# Substitutions in a nanobody against citrate lyase acyl carrier protein

The starting design was a 120-residue nanobody, modelled against the strands and adjoining helix of the citrate lyase acyl carrier protein from Bacillota.

Target sequence: MRVTRTAKAGTLESNDIFIMVSPSEAEGVTLELQSIVLAQFGRQIRETILRTVAARGVTQISILAQDRGALDYTIEARVETALDRALAEPGVIL

Starting nanobody: QVQLVESGGGLVQPGGSLRLSCAASGFWFKKSSMTWVRQAPGKGPEWIAVIGSGGRTQRTDSTKGRFTISRDNAKNTLYLQMTSLKPEDTALYYCAKANNVVDGDDREYRGPGTQVTVSS

The predicted pose of the binder on its target:
């Protein structure tokens, strides 16, 4: 499955993560990640994002993530919301 | 090597405007997401705005829409247009790029920053 539209979820605020998903020109997943806790939790954040994408069956996507200390369940929710928005038909309210 | 060099800071009165620039080299600028970050004395970094490679943006609510991020891919330059400046906007402003962290490049790249001082 591939993403064909750009969509966003989350905010740049404390305890949140901003997720933007976009179409990718190549097969595979690209993840650009910034986080205020990158040194301590970067691998965990990366794994949570990638696991959530894979669970939705998405194999061709570009992801930008900017984290200000989100908990894992918040990360999962923002990724799922961004994917829902990117995969929705035009005019479908989610 | 990745290089990011900011300019356009300075001393400005409340209510004034500034346009910050970030000159980029050593990487494929048009395919990278770019960020403006500020850090005031005694405070942690604050993400002001991000712009994706396709030009979509998100900005922090804390600046109340007064700051606008943009990019010029032909000039490899990132911009921050700042308006209605307030003393609480006084900070070091720097640009940063994120790397694709799938398959191992999780380094952070940022410039040295440009100082913005808003004082009457």
């Amino acid at each position: 499955m591939r993403v064909t539209r750009t969509a966003k979820a989350g905010t740049l605020e404390s305890n949140d993560i901003f997720i933007m998903v976009s179409p990718s020109e190549a097969e595979g997943v690209t993840l650009e990640l910034q986080s205020i806790v990158l040194a301590q939790f970067g691998r965990q954040i990366r794994e949570t994002i990638l696991r959530t994408v894979a669970a939705r069956g998405v194999t061709q996507i570009s992801i930008l993530a900017q984290d200000r200390g989100a908990l894992d369940y918040t990360i999962e929710a923002r990724v799922e919301t961004a994917l829902d928005r990117a995969l929705a038909e035009p005019g479908v309210i989610l | 090597q990745v290089q990011l060099v900011e300019s356009g800071g300075g001393l400005v009165q409340p209510g004034g405007s500034l346009r910050l620039s970030c000159a980029a080299s050593g990487f494929w600028f048009k395919k990278s997401s770019m960020t403006w970050v500020r850090q005031a004395p005694g405070k942690g970094p604050e993400w002001i705005a991000v712009i994706g490679s396709g030009g979509r943006t998100q900005r922090t609510d804390s600046t109340k829409g007064r700051f606008t991020i943009s990019r010029d891919n032909a000039k490899n330059t990132l911009y921050l247009q700042m308006t209605s400046l307030k003393p609480e906007d006084t900070a070091l402003y720097y640009c940063a790029k994120a790397n694709n962290v799938v398959d191992g490049d999780d380094r952070e790249y940022r410039g040295p920053g440009t100082q913005v001082t808003v004082s009457s």

All structures here were predicted by computer, and the outcomes were calculated from their interfaces rather than measured. Numbering is sequential along each chain, not by an antibody scheme.

In CDR1, Ser33 hydrogen-bonded to target Glu32, and Thr35 to target Gln34 and Gln66. Framework Trp47 lay across target Gln34, Ser35, Ile36 and Arg68, while Val50 and Gln58 of CDR2 covered target Phe18. CDR3 ran along the target strand bearing Leu31 and Leu33, with Val101, Val102 and Glu108 reaching the helix at target Arg46, Leu50 and Leu38, respectively. Each variant was made from the best design so far, the incumbent, and every substitution was in the binder.

## 1. Val50→Thr/Ala98→Lys

The sequence containing Val50→Thr/Ala98→Lys was predicted to bind far more loosely than the start. Val50 had rested on target Phe18 and Gln66, and Ala98 on target Glu32 and Gln34. The variant could not be docked reliably. Lysine may have overfilled a space suited to a methyl group, though the threonine could also have been responsible.

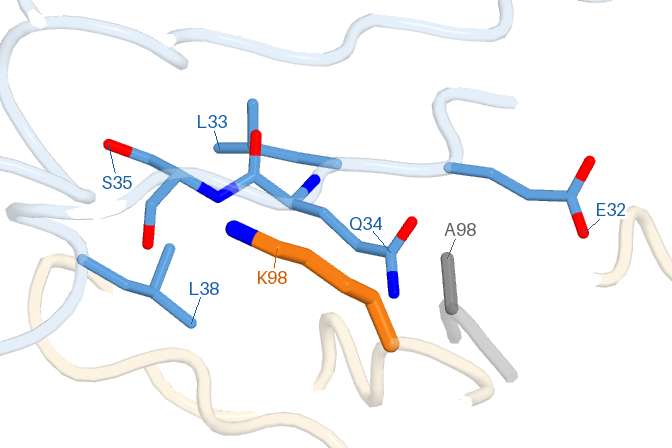
Ala98→Lys overlaid on the earlier pose near target Glu32, Gln34 and Leu38, with the old side chain gray, the new one orange and target residues blue. Dashes in these pictures mark polar contacts in a single prediction; the text goes by what most predictions agree on, which may be fewer bonds.

## 2. Asn100→Trp/Val102→Tyr

Relative to the incumbent, Asn100→Trp/Val102→Tyr made the predicted interaction much weaker. Asn100 had only grazed target Thr30, Leu31 and Glu32, while Val102 sat against target Leu31 and Leu50. No trustworthy pose emerged, so crowding by one or both aromatic rings is only a plausible explanation.

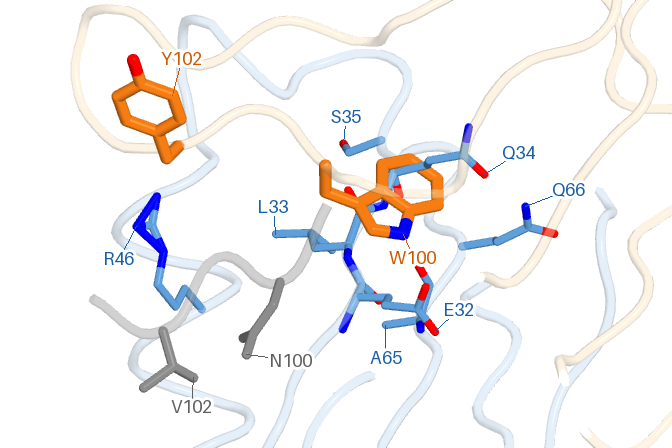
Asn100→Trp/Val102→Tyr overlaid on the earlier pose, with target Glu32, Leu33 and Arg46.

## 3. Glu108→Phe

With Glu108→Phe in place, the binder was predicted to fall far short of the incumbent. Glu108 had leaned on target Leu38, seemingly a good partner for phenylalanine, yet the variant's placement became uncertain. Perhaps this position needed a flexible, polar side chain.

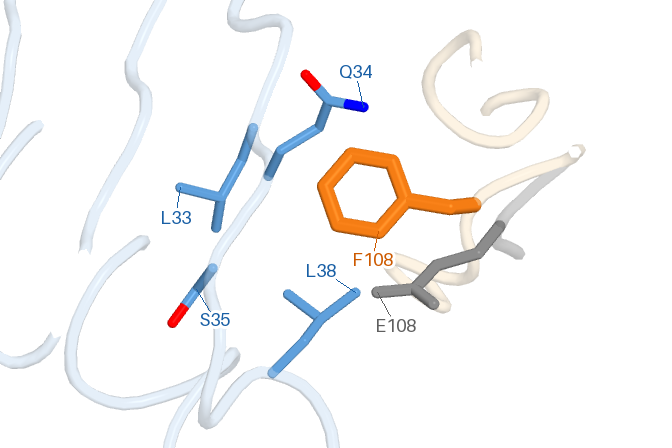
Glu108→Phe overlaid on the earlier pose, beside target Gln34, Ser35 and Leu38.

## 4. Val102→Thr

Val102→Thr had a favorable computed effect on binding and was carried forward. Valine had made nonpolar contact with target Leu31 and Leu50, whereas threonine hydrogen-bonded to the Leu31 backbone. Adding a hydroxyl with little change of shape probably suited this strand edge. Elsewhere, binder Glu46 met target Arg68, while binder Lys31 lost its salt bridge to target Glu25 and binder Arg56 left target Thr6.

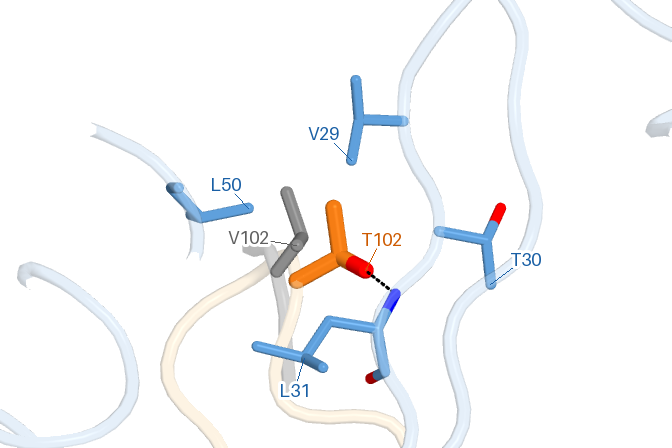
Val102→Thr with target Val29, Thr30, Leu31 and Leu50.

## 5. Asn99→Arg/Asp106→Ser

The variant carrying Asn99→Arg/Asp106→Ser was modelled as binding much more loosely than the new incumbent. Asn99 had paired backbone to backbone with target Leu33, and Asp106 had brushed target Leu38. Arginine can make the same backbone bond, so a change in loop shape or charge may have been the trouble, but there was no dependable pose to check.

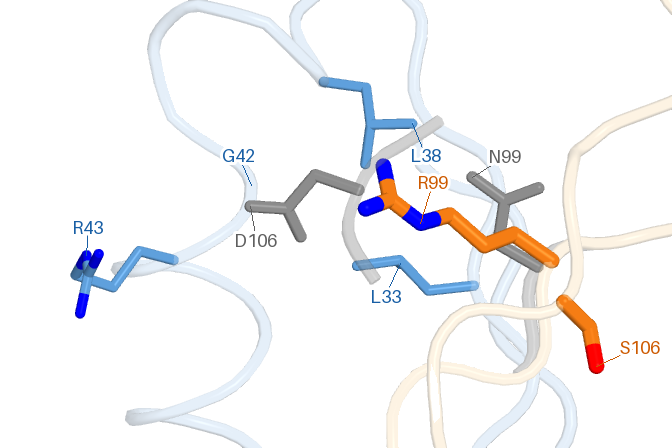
Asn99→Arg/Asp106→Ser with target Leu33, Leu38, Gly42 and Arg43.

## 6. Gln58→Trp/Asp106→Met

Compared with the incumbent, Gln58→Trp/Asp106→Met weakened the predicted interaction. Gln58 had hydrogen-bonded to target Lys8 and touched Leu12 and Phe18; tryptophan lay on Phe18 and Met20 instead. Met106 reached target Gly42, Arg43 and Arg46, and binder Thr102 gained a backbone hydrogen bond to that arginine. However, binder Thr35, Val50 and Arg56 lost their respective interactions with target Gln66, Phe18 and Met20. Disruption along the strands may have outweighed the gains on the helix.

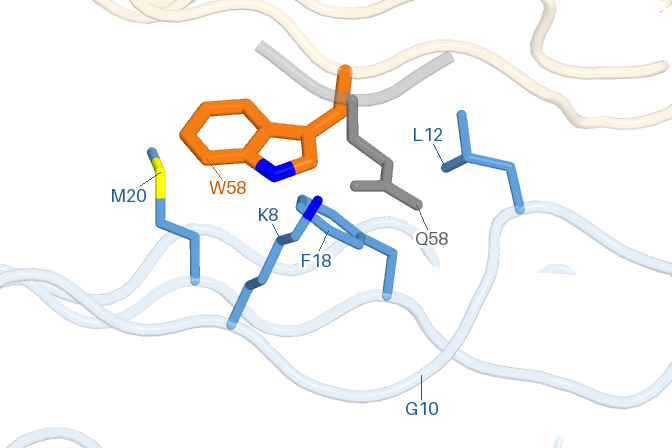
Gln58→Trp with target Lys8, Leu12, Phe18 and Met20.

## 7. Gln58→Phe

With Gln58→Phe alone, the binder greatly underperformed the incumbent in the prediction. No reliable pose remained to show what replaced glutamine's contacts with target Lys8, Leu12 and Phe18. Despite the hydrophobic neighbours, a rigid ring apparently fitted less well than a slender amide.

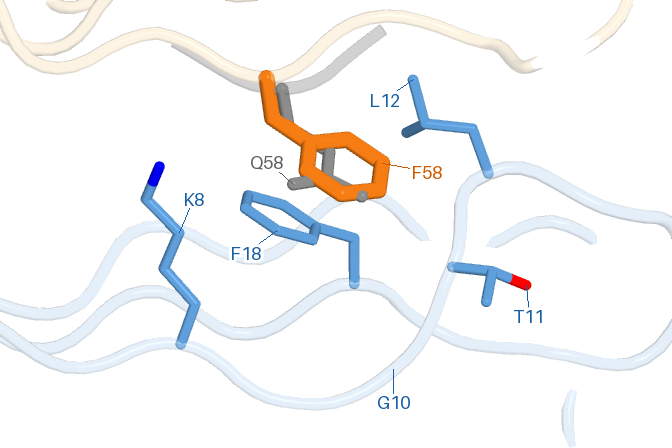
Gln58→Phe with target Lys8, Leu12 and Phe18.

## 8. Ser33→Thr

For Ser33→Thr, the computed verdict on binding was strongly unfavorable. Serine had engaged target Glu32 through both backbone and side chain while touching target Leu64. Threonine keeps the hydroxyl, so its extra methyl group probably lacked room, although the complex was too uncertain to show this.

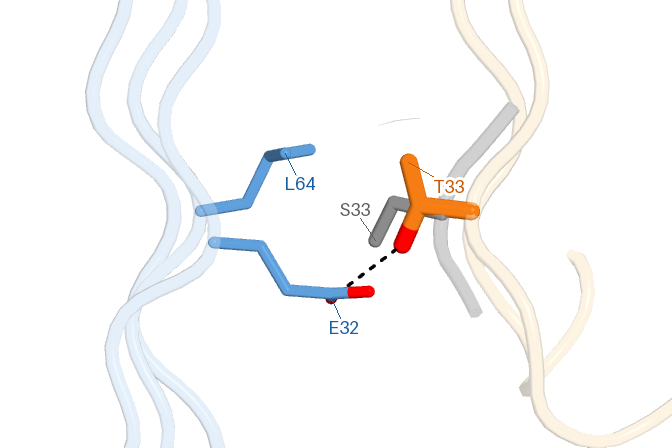
Ser33→Thr with target Glu32 and Leu64.

## 9. Ser32→Lys

The sequence containing Ser32→Lys was predicted to bind more loosely than the incumbent. Serine had been just within reach of target Glu32, but lysine formed neither a salt bridge nor any other lasting contact. Binder Glu46 parted from target Arg68, and Trp47 from target Gln34 and Ser35, suggesting that the whole nanobody had shifted.

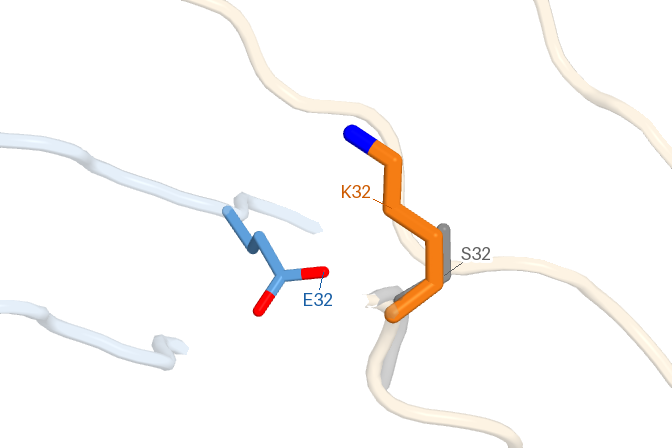
Ser32→Lys with target Glu32.

## 10. Asn100→Val

Relative to the incumbent, Asn100→Val made the modelled interaction stronger, and it was kept alongside Thr102. Like asparagine, valine only skimmed target Thr30, Leu31 and Glu32, so its own contacts did not explain the gain. Its preference for an extended backbone may have steadied CDR3. Binder Thr102 now reached target Leu50, and binder Arg56 regained target Thr6.

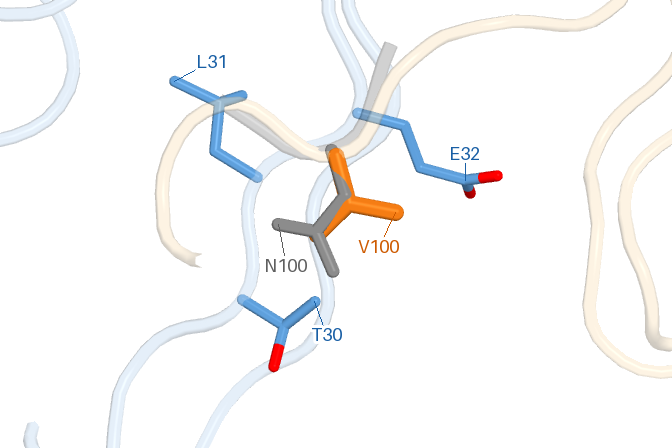
Asn100→Val with target Thr30, Leu31 and Glu32.

## 11. Lys97→Leu/Glu108→Val

With Lys97→Leu/Glu108→Val in place, predicted binding fell far below the incumbent's. Lys97 had lightly touched target Gln34, and Glu108 had lain against target Leu38. The variant found no convincing pose. These modest contacts hardly explained so large a loss, and the charged residues may also have supported the base of CDR3.

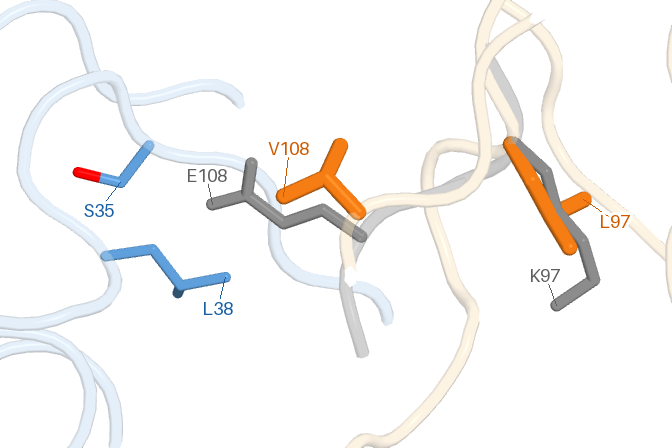
Lys97→Leu/Glu108→Val overlaid on the earlier pose, near target Ser35 and Leu38.

## 12. Asn99→Leu/Val100→Asn

The predicted effect of Asn99→Leu/Val100→Asn on binding was highly unfavorable. The original residues had run beside target Thr30 through Leu33, with the Asn99 backbone bonded to Leu33, but their replacements could not be placed with confidence. Undoing the helpful valine presumably cost something, and the share due to leucine was not isolated.

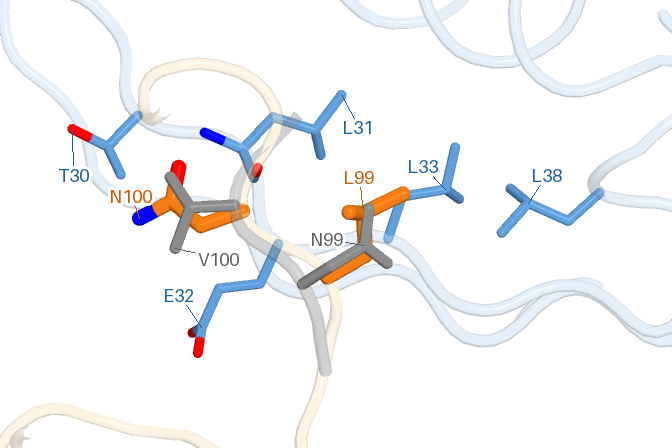
Asn99→Leu/Val100→Asn overlaid on the earlier pose, along target Thr30, Leu31, Glu32 and Leu33.

## 13. Val101→Trp

The Val101→Trp variant was computed to bind far more loosely than the incumbent. Valine had nestled among target Leu31, Leu33 and Arg46, its backbone paired with that of Leu31. Tryptophan lay instead along the target helix at Leu38, Gly42, Arg43 and Arg46, and the pairing disappeared. Binder Thr102 also lost its packing against target Leu31 and Leu50, as did Trp47 against target Asp67. The indole was probably too large for valine's niche and drew the loop off the strand.

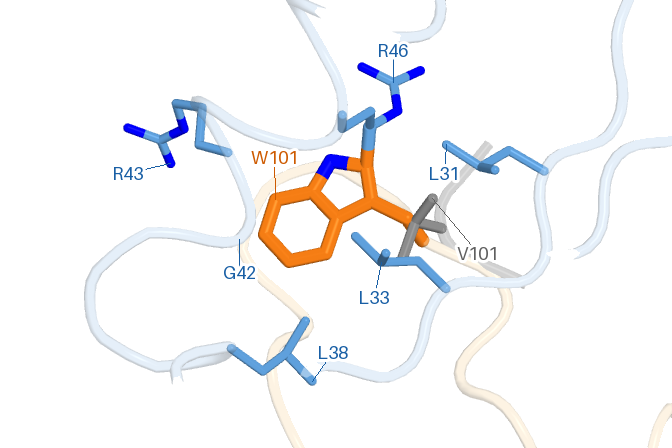
Val101→Trp with target Leu31, Leu33, Leu38 and Arg46.

## 14. Gln58→Arg

Against the incumbent, Gln58→Arg made the predicted interaction much weaker. It put a longer, positive side chain where glutamine had bonded to target Lys8 and lain over Leu12 and Phe18. Repulsion or crowding could account for this, but the pose was too doubtful to tell.

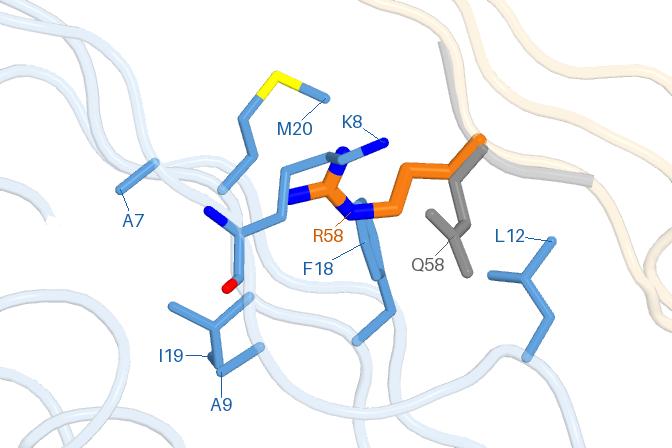
Gln58→Arg overlaid on the earlier pose, with target Lys8, Leu12, Phe18 and Met20.

## 15. Ser33→Ala/Gln58→Glu

With Ser33→Ala/Gln58→Glu, the binder was predicted to trail the incumbent by a wide margin. Alanine kept the backbone bond to target Glu32 and the contact with Leu64, but lacked serine's hydroxyl bond. Glutamate stayed on target Leu12 and Phe18 without bonding to Lys8, despite their opposite charges. The missing hydroxyl, a charge against nonpolar surface, or both could have caused the loss.

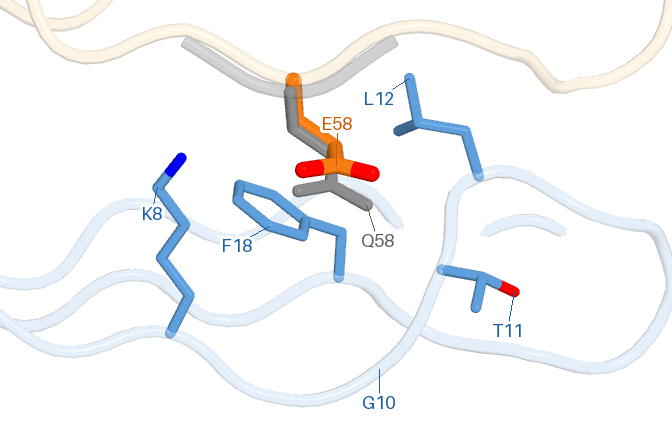
Gln58→Glu with target Lys8, Leu12 and Phe18.

## 16. Gly52→Ser/Arg56→Asn

Gly52→Ser/Arg56→Asn was favorable for predicted binding, and the pair joined the incumbent. Glycine had made no consistent contact, whereas serine just reached target Met20 and Leu64. Asn56 kept arginine's contact with target Met20 but gave up Thr6. Binder Trp47 gained a hydrogen bond to the backbone of target Asp67, while Gln58 lost its bond to target Lys8, which was evidently dispensable here. CDR2 may have settled more snugly, though neither substitution can be credited alone.

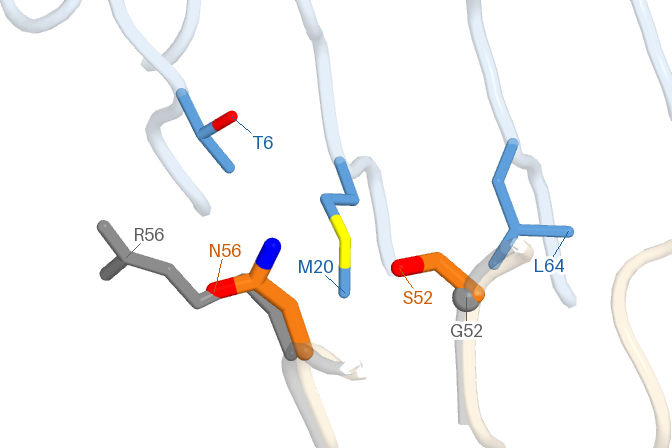
Gly52→Ser/Arg56→Asn with target Thr6, Met20 and Leu64.

## 17. Ser52→Tyr/Glu108→Phe

The sequence containing Ser52→Tyr/Glu108→Phe was predicted to bind much more loosely than the incumbent. Ser52 had bordered target Met20 and Leu64, and Glu108 had contacted target Leu38; the variant had no credible docking. Phe108 had already been very damaging alone, so this said little about tyrosine.

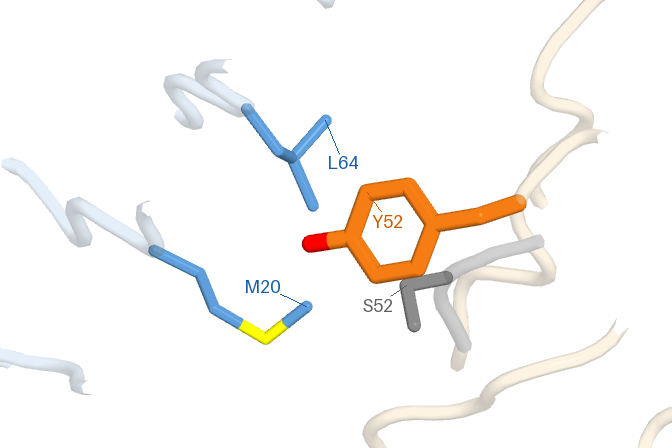
Ser52→Tyr with target Met20 and Leu64.

## The best design and what the target wants

Variant 16 was the best overall, with predicted binding far better than the start's. It carried Gly52→Ser/Arg56→Asn/Asn100→Val/Val102→Thr.

Final sequence: QVQLVESGGGLVQPGGSLRLSCAASGFWFKKSSMTWVRQAPGKGPEWIAVISSGGNTQRTDSTKGRFTISRDNAKNTLYLQMTSLKPEDTALYYCAKANVVTDGDDREYRGPGTQVTVSS

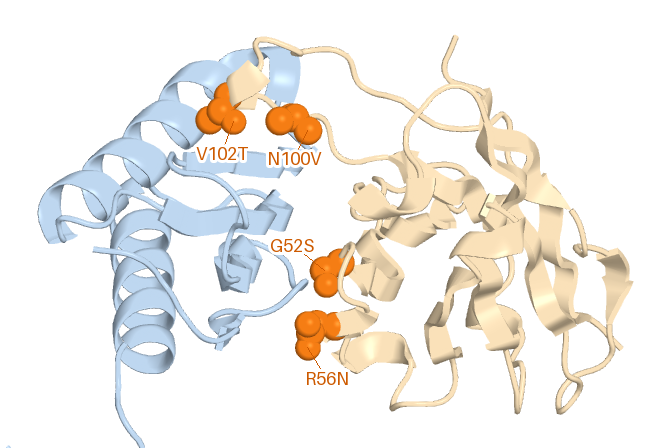
The whole final complex, with the target pale blue, the binder pale orange and side chains that differ from the start as orange spheres.

The predictions favor a CDR3 that follows the target's strand, with the backbones of Asn99 and Val101 bonded to target Leu33 and Leu31. Compact, beta-branched side chains suit binder positions 100 to 102, with a hydroxyl at 102 for the target backbone. Acidic residues face the helix, where binder Asp106 formed a salt bridge with target Arg46 in the final model and Glu108 met target Leu38.

Across the sheet, they favor serine at binder position 33 for target Glu32, neutral glutamine at 58 over target Leu12 and Phe18, and Ser52 together with Asn56 near target Met20. Binder Val50 and Ala98 supply close packing. Binder Thr35, Trp47, Thr57, Thr60 and Asp61 also carry the interface, though alternatives there went untested.

They argue against extra bulk at binder positions 33 and 101, aromatic or charged residues at 58, lysine at 32, and hydrophobic replacements at 108. Above all, they favor modest side chains that preserve the strand pairing over large ones that reach new surface at its expense.